The target is a DUF2188 domain-containing protein from Mycobacteriaceae, possibly a single domain of it: MSRPDINAGAWYLRARPDGSWDVCEPTTGEAYARVTGDPETGELRVSGDPIAGEAGAEAVRRFLRQFVP

The starting binder is a nanobody: QVQLVESGGGSVQAGGSLRLSCAASGQTSSITVMGWFRQAPGKEREGVAALITGSGVAYYADSVKGRFTVSLDNAKNTVYLQMNSLKPEDTALYYCAAQDLSSGTTDGKSGKTYWGQGTQVTVSA

Co-folded model of the target and the binder:
């Protein structure tokens, strides 16, 4: 099974091999933050720029919420 | 084409535990989300827990947080639901579901969803 990139409009989340996402500016491809799932709890952790990080975490939550409405 | 087969349902007293399994077979390489839904008699189907494959990222309904854990064995293409501290209100038909984005978009809007046949969980007081 594959890990998806996530297109969040203002941000593009690029999947990394370790199961995290880089939160990238979609025009330049520059990564500003990283979103990581805690494998024990399933909770999201962010690092890097706090604005981009929170936007990235919200995009991951929204992606799952489309599956689980 | 993906097939989903649930197992592990049954009857248990309140406070007990059950572990549900859902084995996926067929063209599973494009599956990006797997999870569990439930439907009690006279109620709408609700999402219980789901995860993004390969990431460890999970969603839980508020009613099950801290009691249920979803996990994936990617080598076996099998998602689990560990259900602890079960309550009578957890009684429902539990369905496995998987989302396939092979035809579509990374935002999930046009992904195809596959469903299992369901496994019954009954929790008595």
């Amino acid at each position: 099974m594959s890990r998806p990139d996530i297109n969040a409009g203002a941000w593009y989340l690029r999947a990394r091999p370790d199961g995290s996402w880089d939160v990238c500016e979609p025009t330049t491809g520059e990564a500003y933050a990283r979103v990581t799932g805690d494998p024990e709890t399933g909770e999201l952790r962010v690092s890097g720029d706090p604005i981009a990080g929170e936007a990235g975490a919200e995009a991951v939550r929204r992606f799952l919420r489309q599956f689980v409405p | 084409q993906v097939q989903l087969v649930e197992s592990g349902g049954g009857s248990v007293q309140a406070g007990g535990s059950l572990r549900l399994s859902c084995a996926a077979s067929g063209q599973t390489s494009s599956i990006t989300v797997m999870g569990w839904f439930r439907q009690a008699p006279g109620k709408e189907r609700e999402g219980v827990a789901a995860l993004i494959t390969g990431s460890g990222v999970a969603y839980y309904a508020d009613s099950v947080k801290g009691r249920f854990t979803v996990s994936l064995d990617n080598a076996k293409n099998t998602v689990y639901l560990q259900m602890n501290s079960l309550k009578p209100e957890d009684t429902a038909l539990y369905y496995c579901a998987a989302q396939d984005l092979s035809s579509g978009t990374t935002d999930g809007k046009s992904g195809k969803t596959y469903w299992g046949q369901g496994t019954q969980v009954t929790v008595s007081a």

The nanobody's CDR1 loop lies along the target's N-terminus, M1 to P4, while CDR2 reaches target W21 and L44. All three CDRs meet a target helix bearing F63, L64 and F67. Numbering runs sequentially along each chain rather than by an antibody scheme. None of these binders has been made or assayed, and all structures and outcomes are computed. Each step mutates the best design so far, and its mutations are dropped unless it takes the lead.

Step 1. What follows from T to D at position 28, G to Y at 35 and G to H at 54? The old residues graze target M1, F67 and R3/G19, respectively.

Result: Predicted binding is much weaker, and the binder cannot be placed reliably. Both glycines gain rings, so crowding is possible.

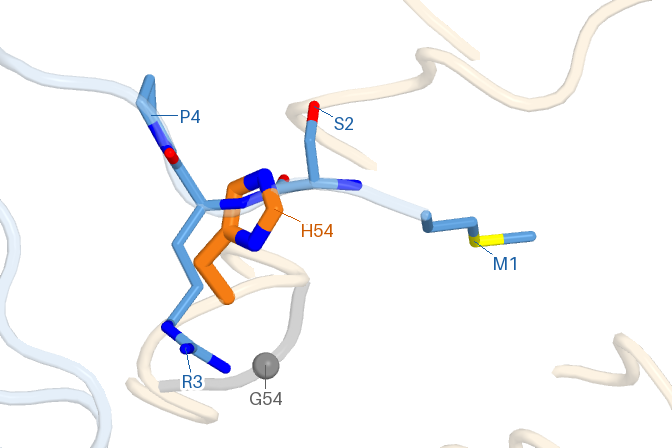
G to H at 54, overlaid on the earlier pose near target M1 to P4, with old side chains gray, new ones orange and target residues blue. Throughout, dashed lines are the polar contacts of just the one model drawn; only those that persist from model to model count as bonds in the text.

Step 2. How do L to V at 51, I to L at 52 and D to E at 107 fare? Binder I52 nestles among target P4, W21, F63 and L64, while L51 skims target L64 and D107 skims target Q66.

Result: The set is computed to be highly unfavorable, with an uncertain pose. Position 52 may be sensitive to shape, since leucine differs only in branching.

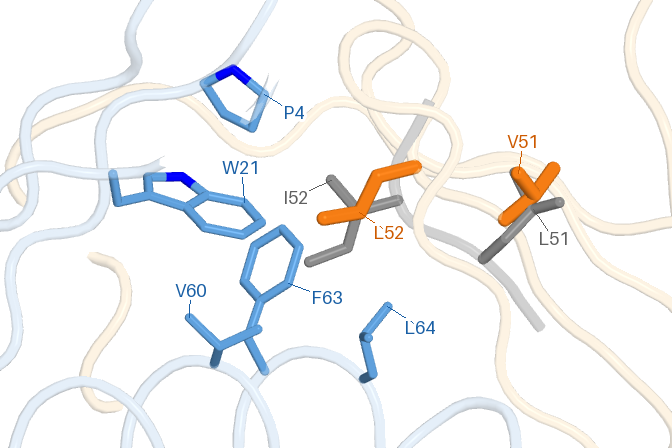
I to L at 52 and L to V at 51, with target P4, W21, F63 and L64.

Step 3. What about A to L at 50, L to I at 51 and S to K at 55? Binder A50 rests on target F67, L51 brushes target L64, and S55 meets target W21.

Result: Predicted affinity is far lower, and no dependable pose emerges. The small residues at 50 and 55 may occupy tight spaces.

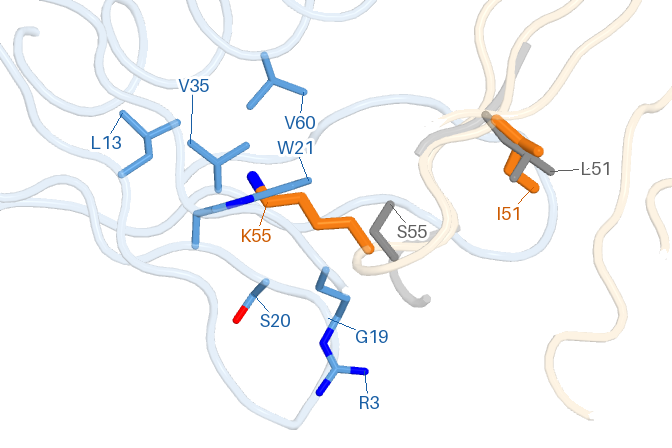
S to K at 55 and L to I at 51, overlaid on the earlier pose near target G19, W21 and V60.

Step 4. Binder S30 grazes target S2, T32 contacts target P4, and L101 contacts target F63. What happens with S to F at 30, T to S at 32 and L to I at 101?

Result: Predicted binding is weaker and the placement doubtful. Serine lacks threonine's methyl group, which could cost nonpolar contact with the proline.

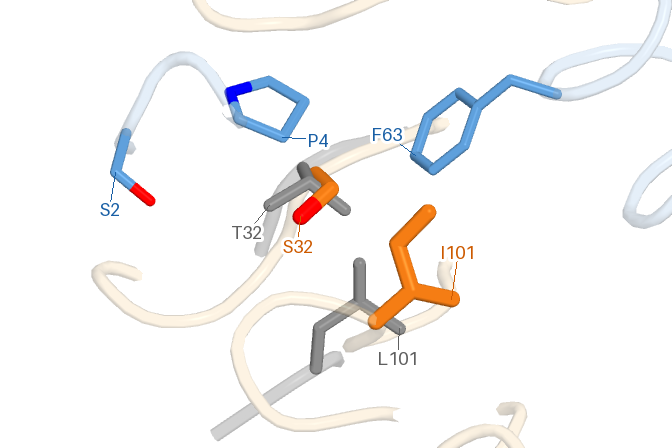
L to I at 101 and T to S at 32, overlaid on the earlier pose near target P4 and F63.

Step 5. What comes of I to W at 52, T to F at 53 and L to M at 101? Binder I52 sits in the target's hydrophobic cluster, T53 touches target M1 and hydrogen-bonds to the S2 backbone, and L101 meets target F63.

Result: The combination is predicted to weaken binding, leaving the pose unresolved. Tryptophan may overfill the cluster, and phenylalanine has no hydroxyl for that bond.

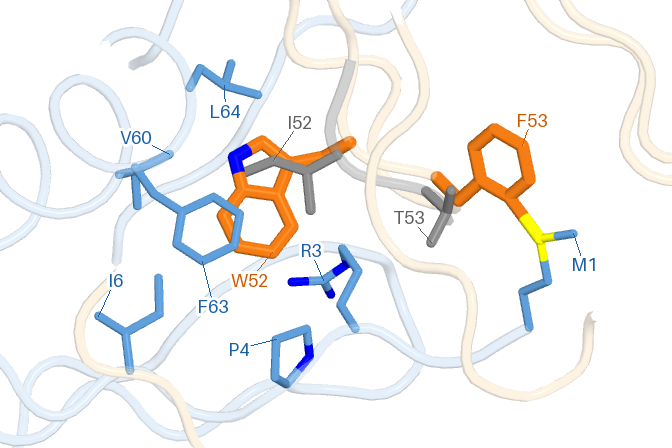
I to W at 52 and T to F at 53, with target M1, P4, F63 and L64.

Step 6. How does the binder respond to S to I at 30, A to L at 50 and A to V at 97? The serine skims target S2, and both alanines lie against target F67.

Result: Predicted affinity falls sharply, without a trustworthy pose. Enlarging the alanines may leave too little room for the target's ring.

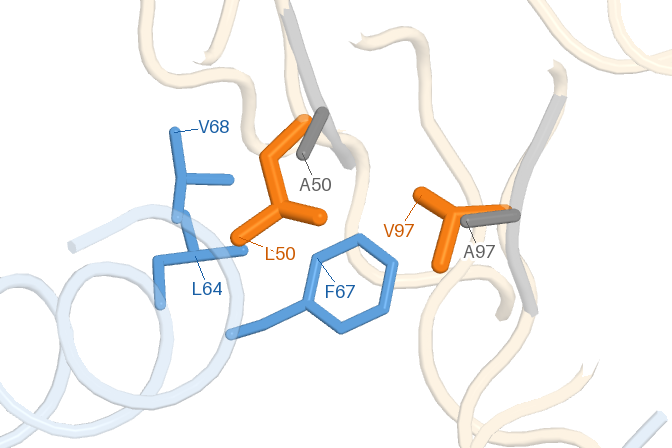
A to L at 50 and A to V at 97, overlaid on the earlier pose near target F67.

Step 7. What is the effect of M to I at 34, G to A at 35 and L to I at 101? The original residues contact target M1, F67 (lightly) and F63, respectively.

Result: These are computed to be unfavorable. The pose is too uncertain to explain why such modest changes hurt.

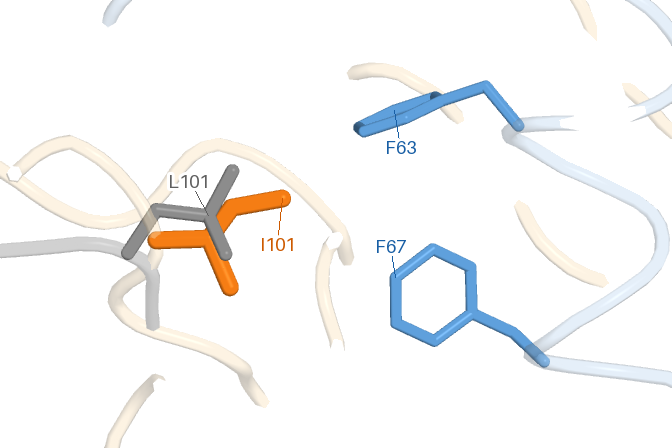
L to I at 101, with target F63 and F67.

Step 8. Binder S29 hydrogen-bonds with target S2, V33 touches target F63 and F67, and A98 grazes that same F67. What do S to D at 29, V to A at 33 and A to P at 98 do?

Result: Predicted binding is far weaker, with no settled pose. Alanine may leave a gap between the rings, and proline could distort the base of CDR3.

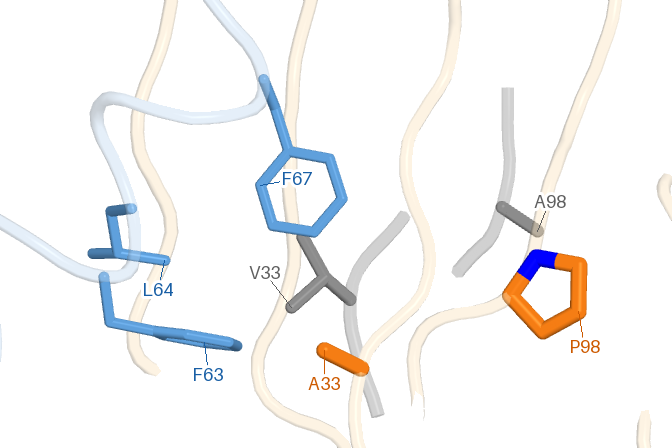
V to A at 33 and A to P at 98, with target F63 and F67.

Step 9. What follows from V to Y at 33, S to N at 55 and Y to F at 59? On the target, the valine meets F63 and F67, the serine W21, and the tyrosine L64, R65 and V68.

Result: Predicted affinity is much lower and the pose unreliable. Taken with step 8, this suggests that position 33 may need a medium-sized residue.

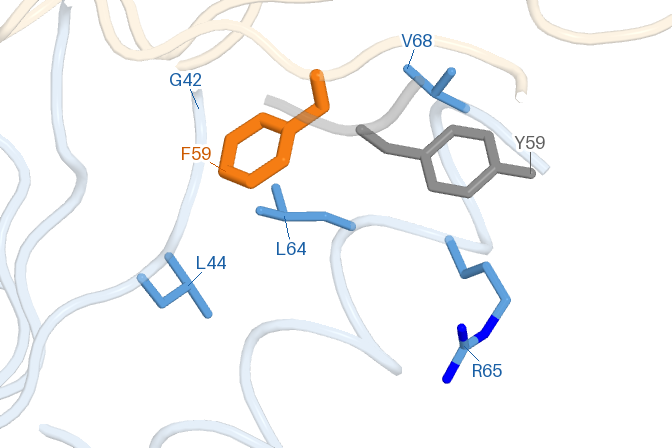
Y to F at 59, with target L64, R65 and V68.

Step 10. How do G to V at 54, S to L at 55 and G to L at 56 fare? On the target, the first glycine skims R3 and G19, the serine touches W21, and the second glycine skims D38, P39 and G42.

Result: They are predicted to weaken binding greatly, and the binder's placement is unclear. Three adjacent branched side chains may strain the CDR2 turn.

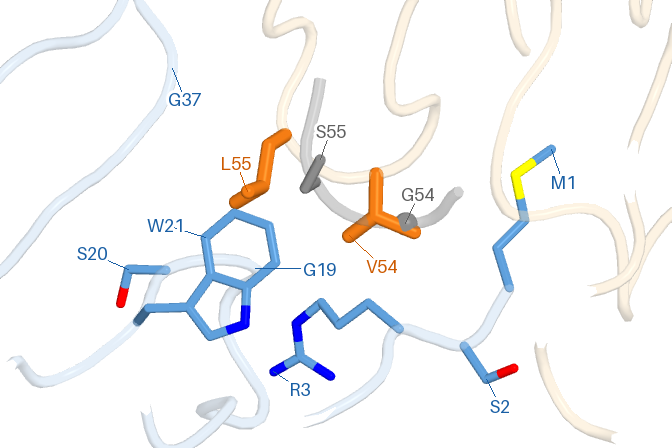
S to L at 55 and G to V at 54, with target R3, G19 and W21.

Step 11. What about T to D at 28, I to H at 31 and L to P at 101? Binder T28 brushes target M1, I31 leans on it and pairs backbones with target S2, and L101 meets target F63.

Result: This is computed to be strongly unfavorable, with no credible pose. Two hydrophobic contacts may suffer at once.

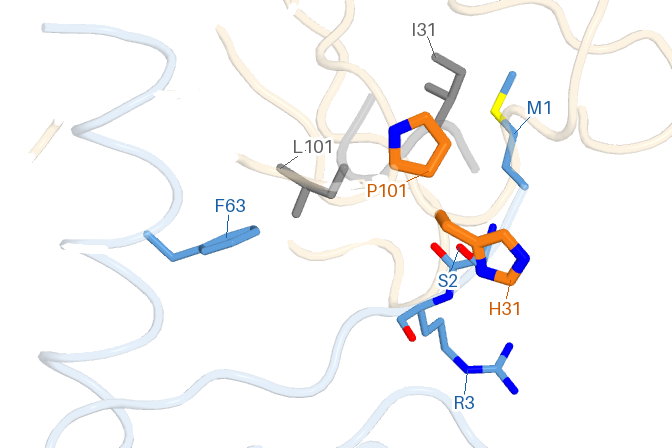
I to H at 31 and L to P at 101, overlaid on the earlier pose near target M1 and F63.

Step 12. Binder S30, G54 and G108 only graze target S2, R3/G19 and Q66, respectively. What happens with S to D at 30, G to Y at 54 and G to S at 108?

Result: Predicted binding is about the same, and the starting design keeps its place. Binder Y54 contacts target R3, A15, R16 and G19 and hydrogen-bonds to the R16 backbone. Binder S108 bonds to target Q66, while D30 stays peripheral. However, binder S29 loses a bond to target S2, M34 leaves target M1, and I52 leaves target P4, perhaps cancelling the gains.

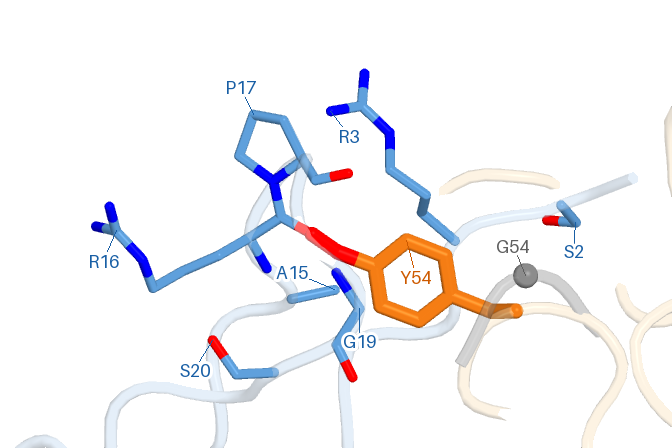
G to Y at 54, with target R3, A15, R16 and G19.

Step 13. What comes of V to A at 33, A to V at 97 and A to Q at 98? All three originals touch target F67, the last only slightly, and the valine also meets target F63.

Result: Predicted affinity drops steeply, and the pose is indeterminate. Moving bulk from 33 to 97 and 98 may spoil the fit around the ring.

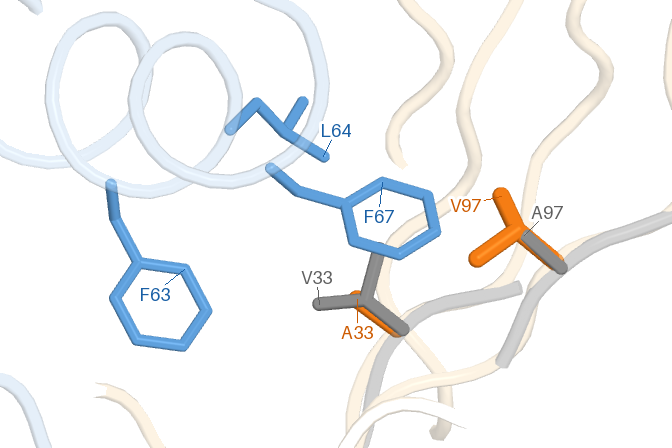
V to A at 33 and A to V at 97, overlaid on the earlier pose near target F63 and F67.

Step 14. What is the effect of T to E at 53, S to F at 55 and A to V at 97? The threonine engages target M1 and the S2 backbone, the serine target W21, and the alanine target F67.

Result: Predicted binding is much weaker, with the placement in doubt. Every enlargement at 55 has accompanied a large loss, as has valine at 97, suggesting limited space, though neither is tested alone.

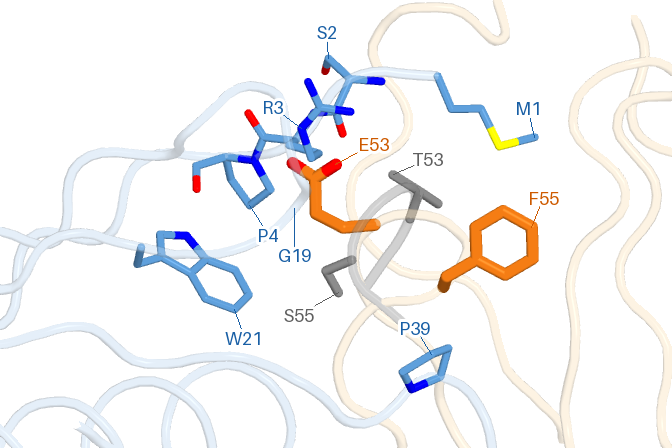
S to F at 55 and T to E at 53, overlaid on the earlier pose near target M1, S2 and W21.

Step 15. Binder S29 bonds with target S2, T32 rests on target P4, and G108 skims target Q66. What do S to Y at 29, T to V at 32 and G to H at 108 do?

Result: They are predicted to weaken binding. Without a reliable pose, the cause remains open.

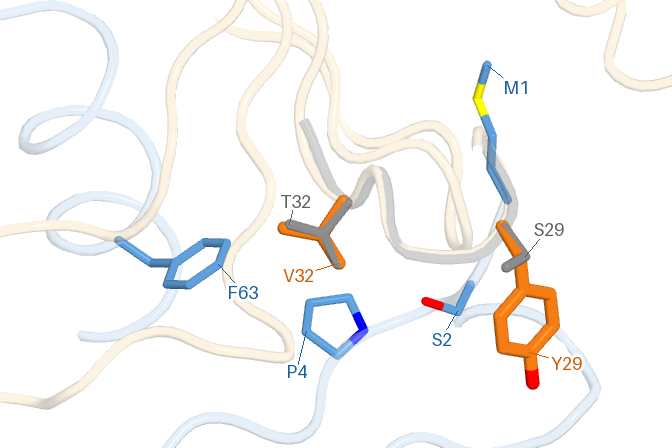
T to V at 32 and S to Y at 29, overlaid on the earlier pose near target S2, P4 and F63.

Step 16. How do G to L at 35, I to V at 52 and D to E at 107 fare? The glycine brushes target F67, the isoleucine contacts target P4, W21, F63 and L64, and the aspartate brushes target Q66.

Result: Predicted affinity is lower and the pose ambiguous. Valine may underfill the space at 52, and position 35 may lack room for any side chain.

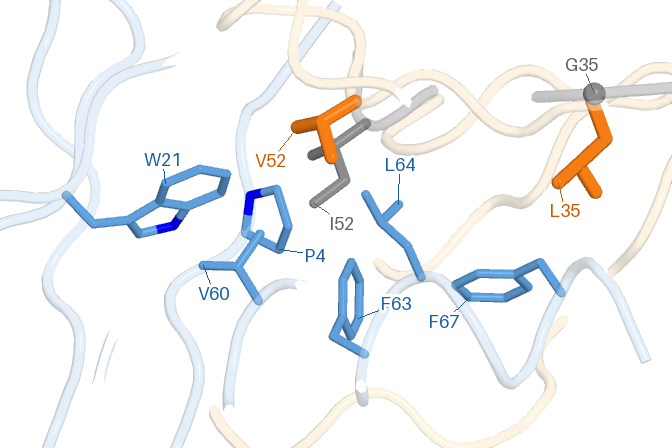
I to V at 52 and G to L at 35, with target W21, F63, L64 and F67.

Step 17. What follows from M to V at 34, G to E at 56 and L to M at 101? The methionine meets target M1, the glycine skims target D38, P39 and G42, and the leucine meets target F63.

Result: Predicted binding is much stronger, and all three mutations enter the new best design so far. Binder V34 still contacts target M1, and M101 reaches target Q66 as well as F63. Binder E56 forms a backbone-to-backbone hydrogen bond with target G19 and lies against target G37 and P39.

Elsewhere, binder Y60 bonds to the target's P39 backbone and touches its G42. A bond to target S2 is gained at binder I31 and lost at S29, and binder N77 leaves target M1. The broader contact around target P39 plausibly helps, though no mutation is isolated. Methionine at 101 also appeared in step 5, so it does not guarantee a gain.

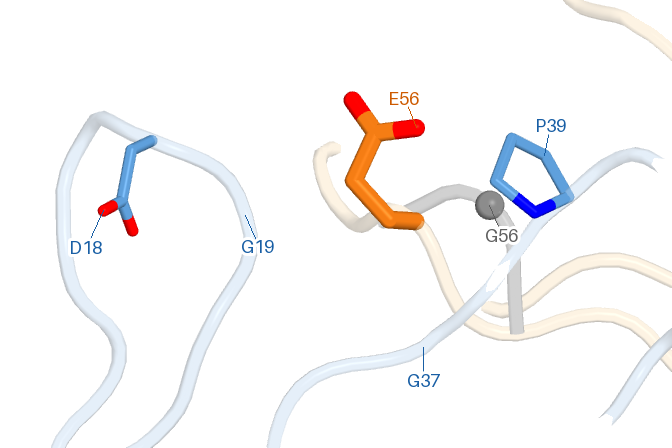
G to E at 56, with target G19, G37 and P39.

Step 18. What about T to V at 32, E to M at 56 and G to N at 108? Binder T32 touches target P4, E56 engages target G19, G37 and P39, and the G108 backbone now bonds to target Q66.

Result: Predicted affinity is higher, and all three are carried forward. Binder V32 adds target F63 to its P4 contact. Binder M56 keeps the glutamate's interactions and also nestles against target G19, while N108 loses the bond and only grazes target Q66.

Nonpolar groups may suit these surfaces, and removing a negative charge near target D18 could help. Context probably matters too, since valine at 32 accompanied a loss in step 15, as did leucine at 56 in step 10.

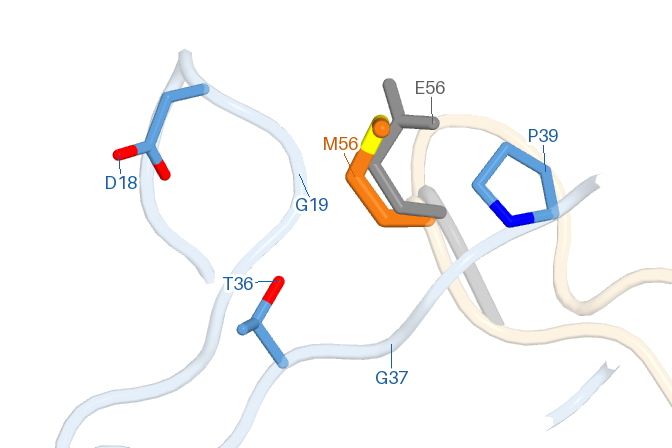
E to M at 56, with target D18, G19, G37 and P39.

Step 19. Binder S29 now only skims target M1 and S2, V34 contacts target M1, and Q99 contacts target F67. What happens with S to M at 29, V to F at 34 and Q to W at 99?

Result: The set is computed to be highly unfavorable and is dropped. Each new residue keeps its predecessor's partners, but the pose shifts. Binder V32 gains target S2, and binder V57 and Y59 gain target L64. Meanwhile binder I31 loses target M1, and binder F37 and A50 lose target F67. The added rings may lever the binder away from its close fit.

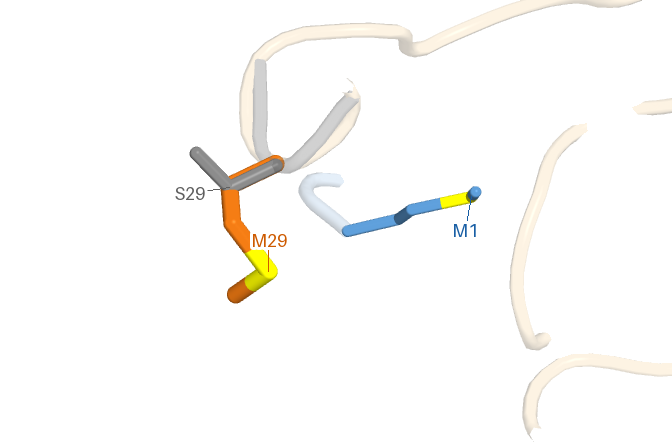
S to M at 29 beside target M1, with the old binder overlaid on the new pose.

The best design overall comes from step 18 and carries V32, V34, M56, M101 and N108. Its interface is modelled with confidence, and its predicted binding is far stronger than at the start: QVQLVESGGGSVQAGGSLRLSCAASGQTSSIVVVGWFRQAPGKEREGVAALITGSMVAYYADSVKGRFTVSLDNAKNTVYLQMNSLKPEDTALYYCAAQDMSSGTTDNKSGKTYWGQGTQVTVSA

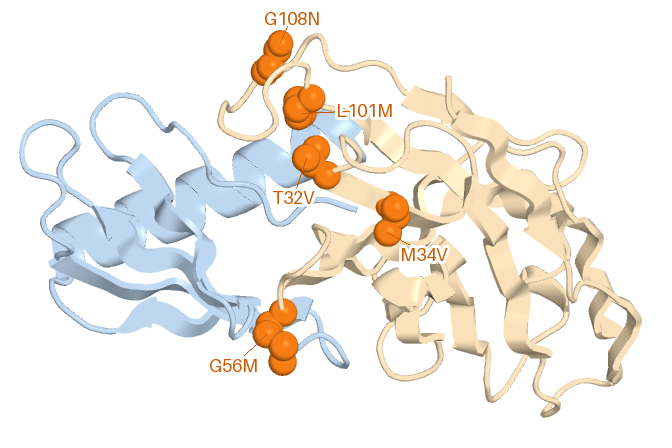
The final complex, with the target pale blue, the binder pale orange and side chains that differ from the start as orange spheres.

The predictions favor a close, largely hydrophobic fit. Binder V32, V33 and M101 cover target F63, while binder V33, F37, A50, A97 and Q99 surround target F67. Isoleucine at 52 suits the cluster of target P4, W21, F63 and L64, with binder S55 and V57 also against that tryptophan. Binder I31 and V34 give target M1 aliphatic partners, and the I31 backbone and T53 hydrogen-bond to the target's S2 backbone. Around target G19, G37 and P39, the predictions favor a long, flexible residue such as methionine at 56, supported by binder Y60 bonding to the P39 backbone.

Because mutations always come in groups, the cautions are tentative. The predictions lean against enlarging binder positions 35, 50, 55 and 97, resizing V33, replacing I52 or T53, putting proline at 98 or 101, and adding rings at 34 and 99 together. They favor extending the interface while preserving the fit around the target's N-terminus and its F63 and F67 rings.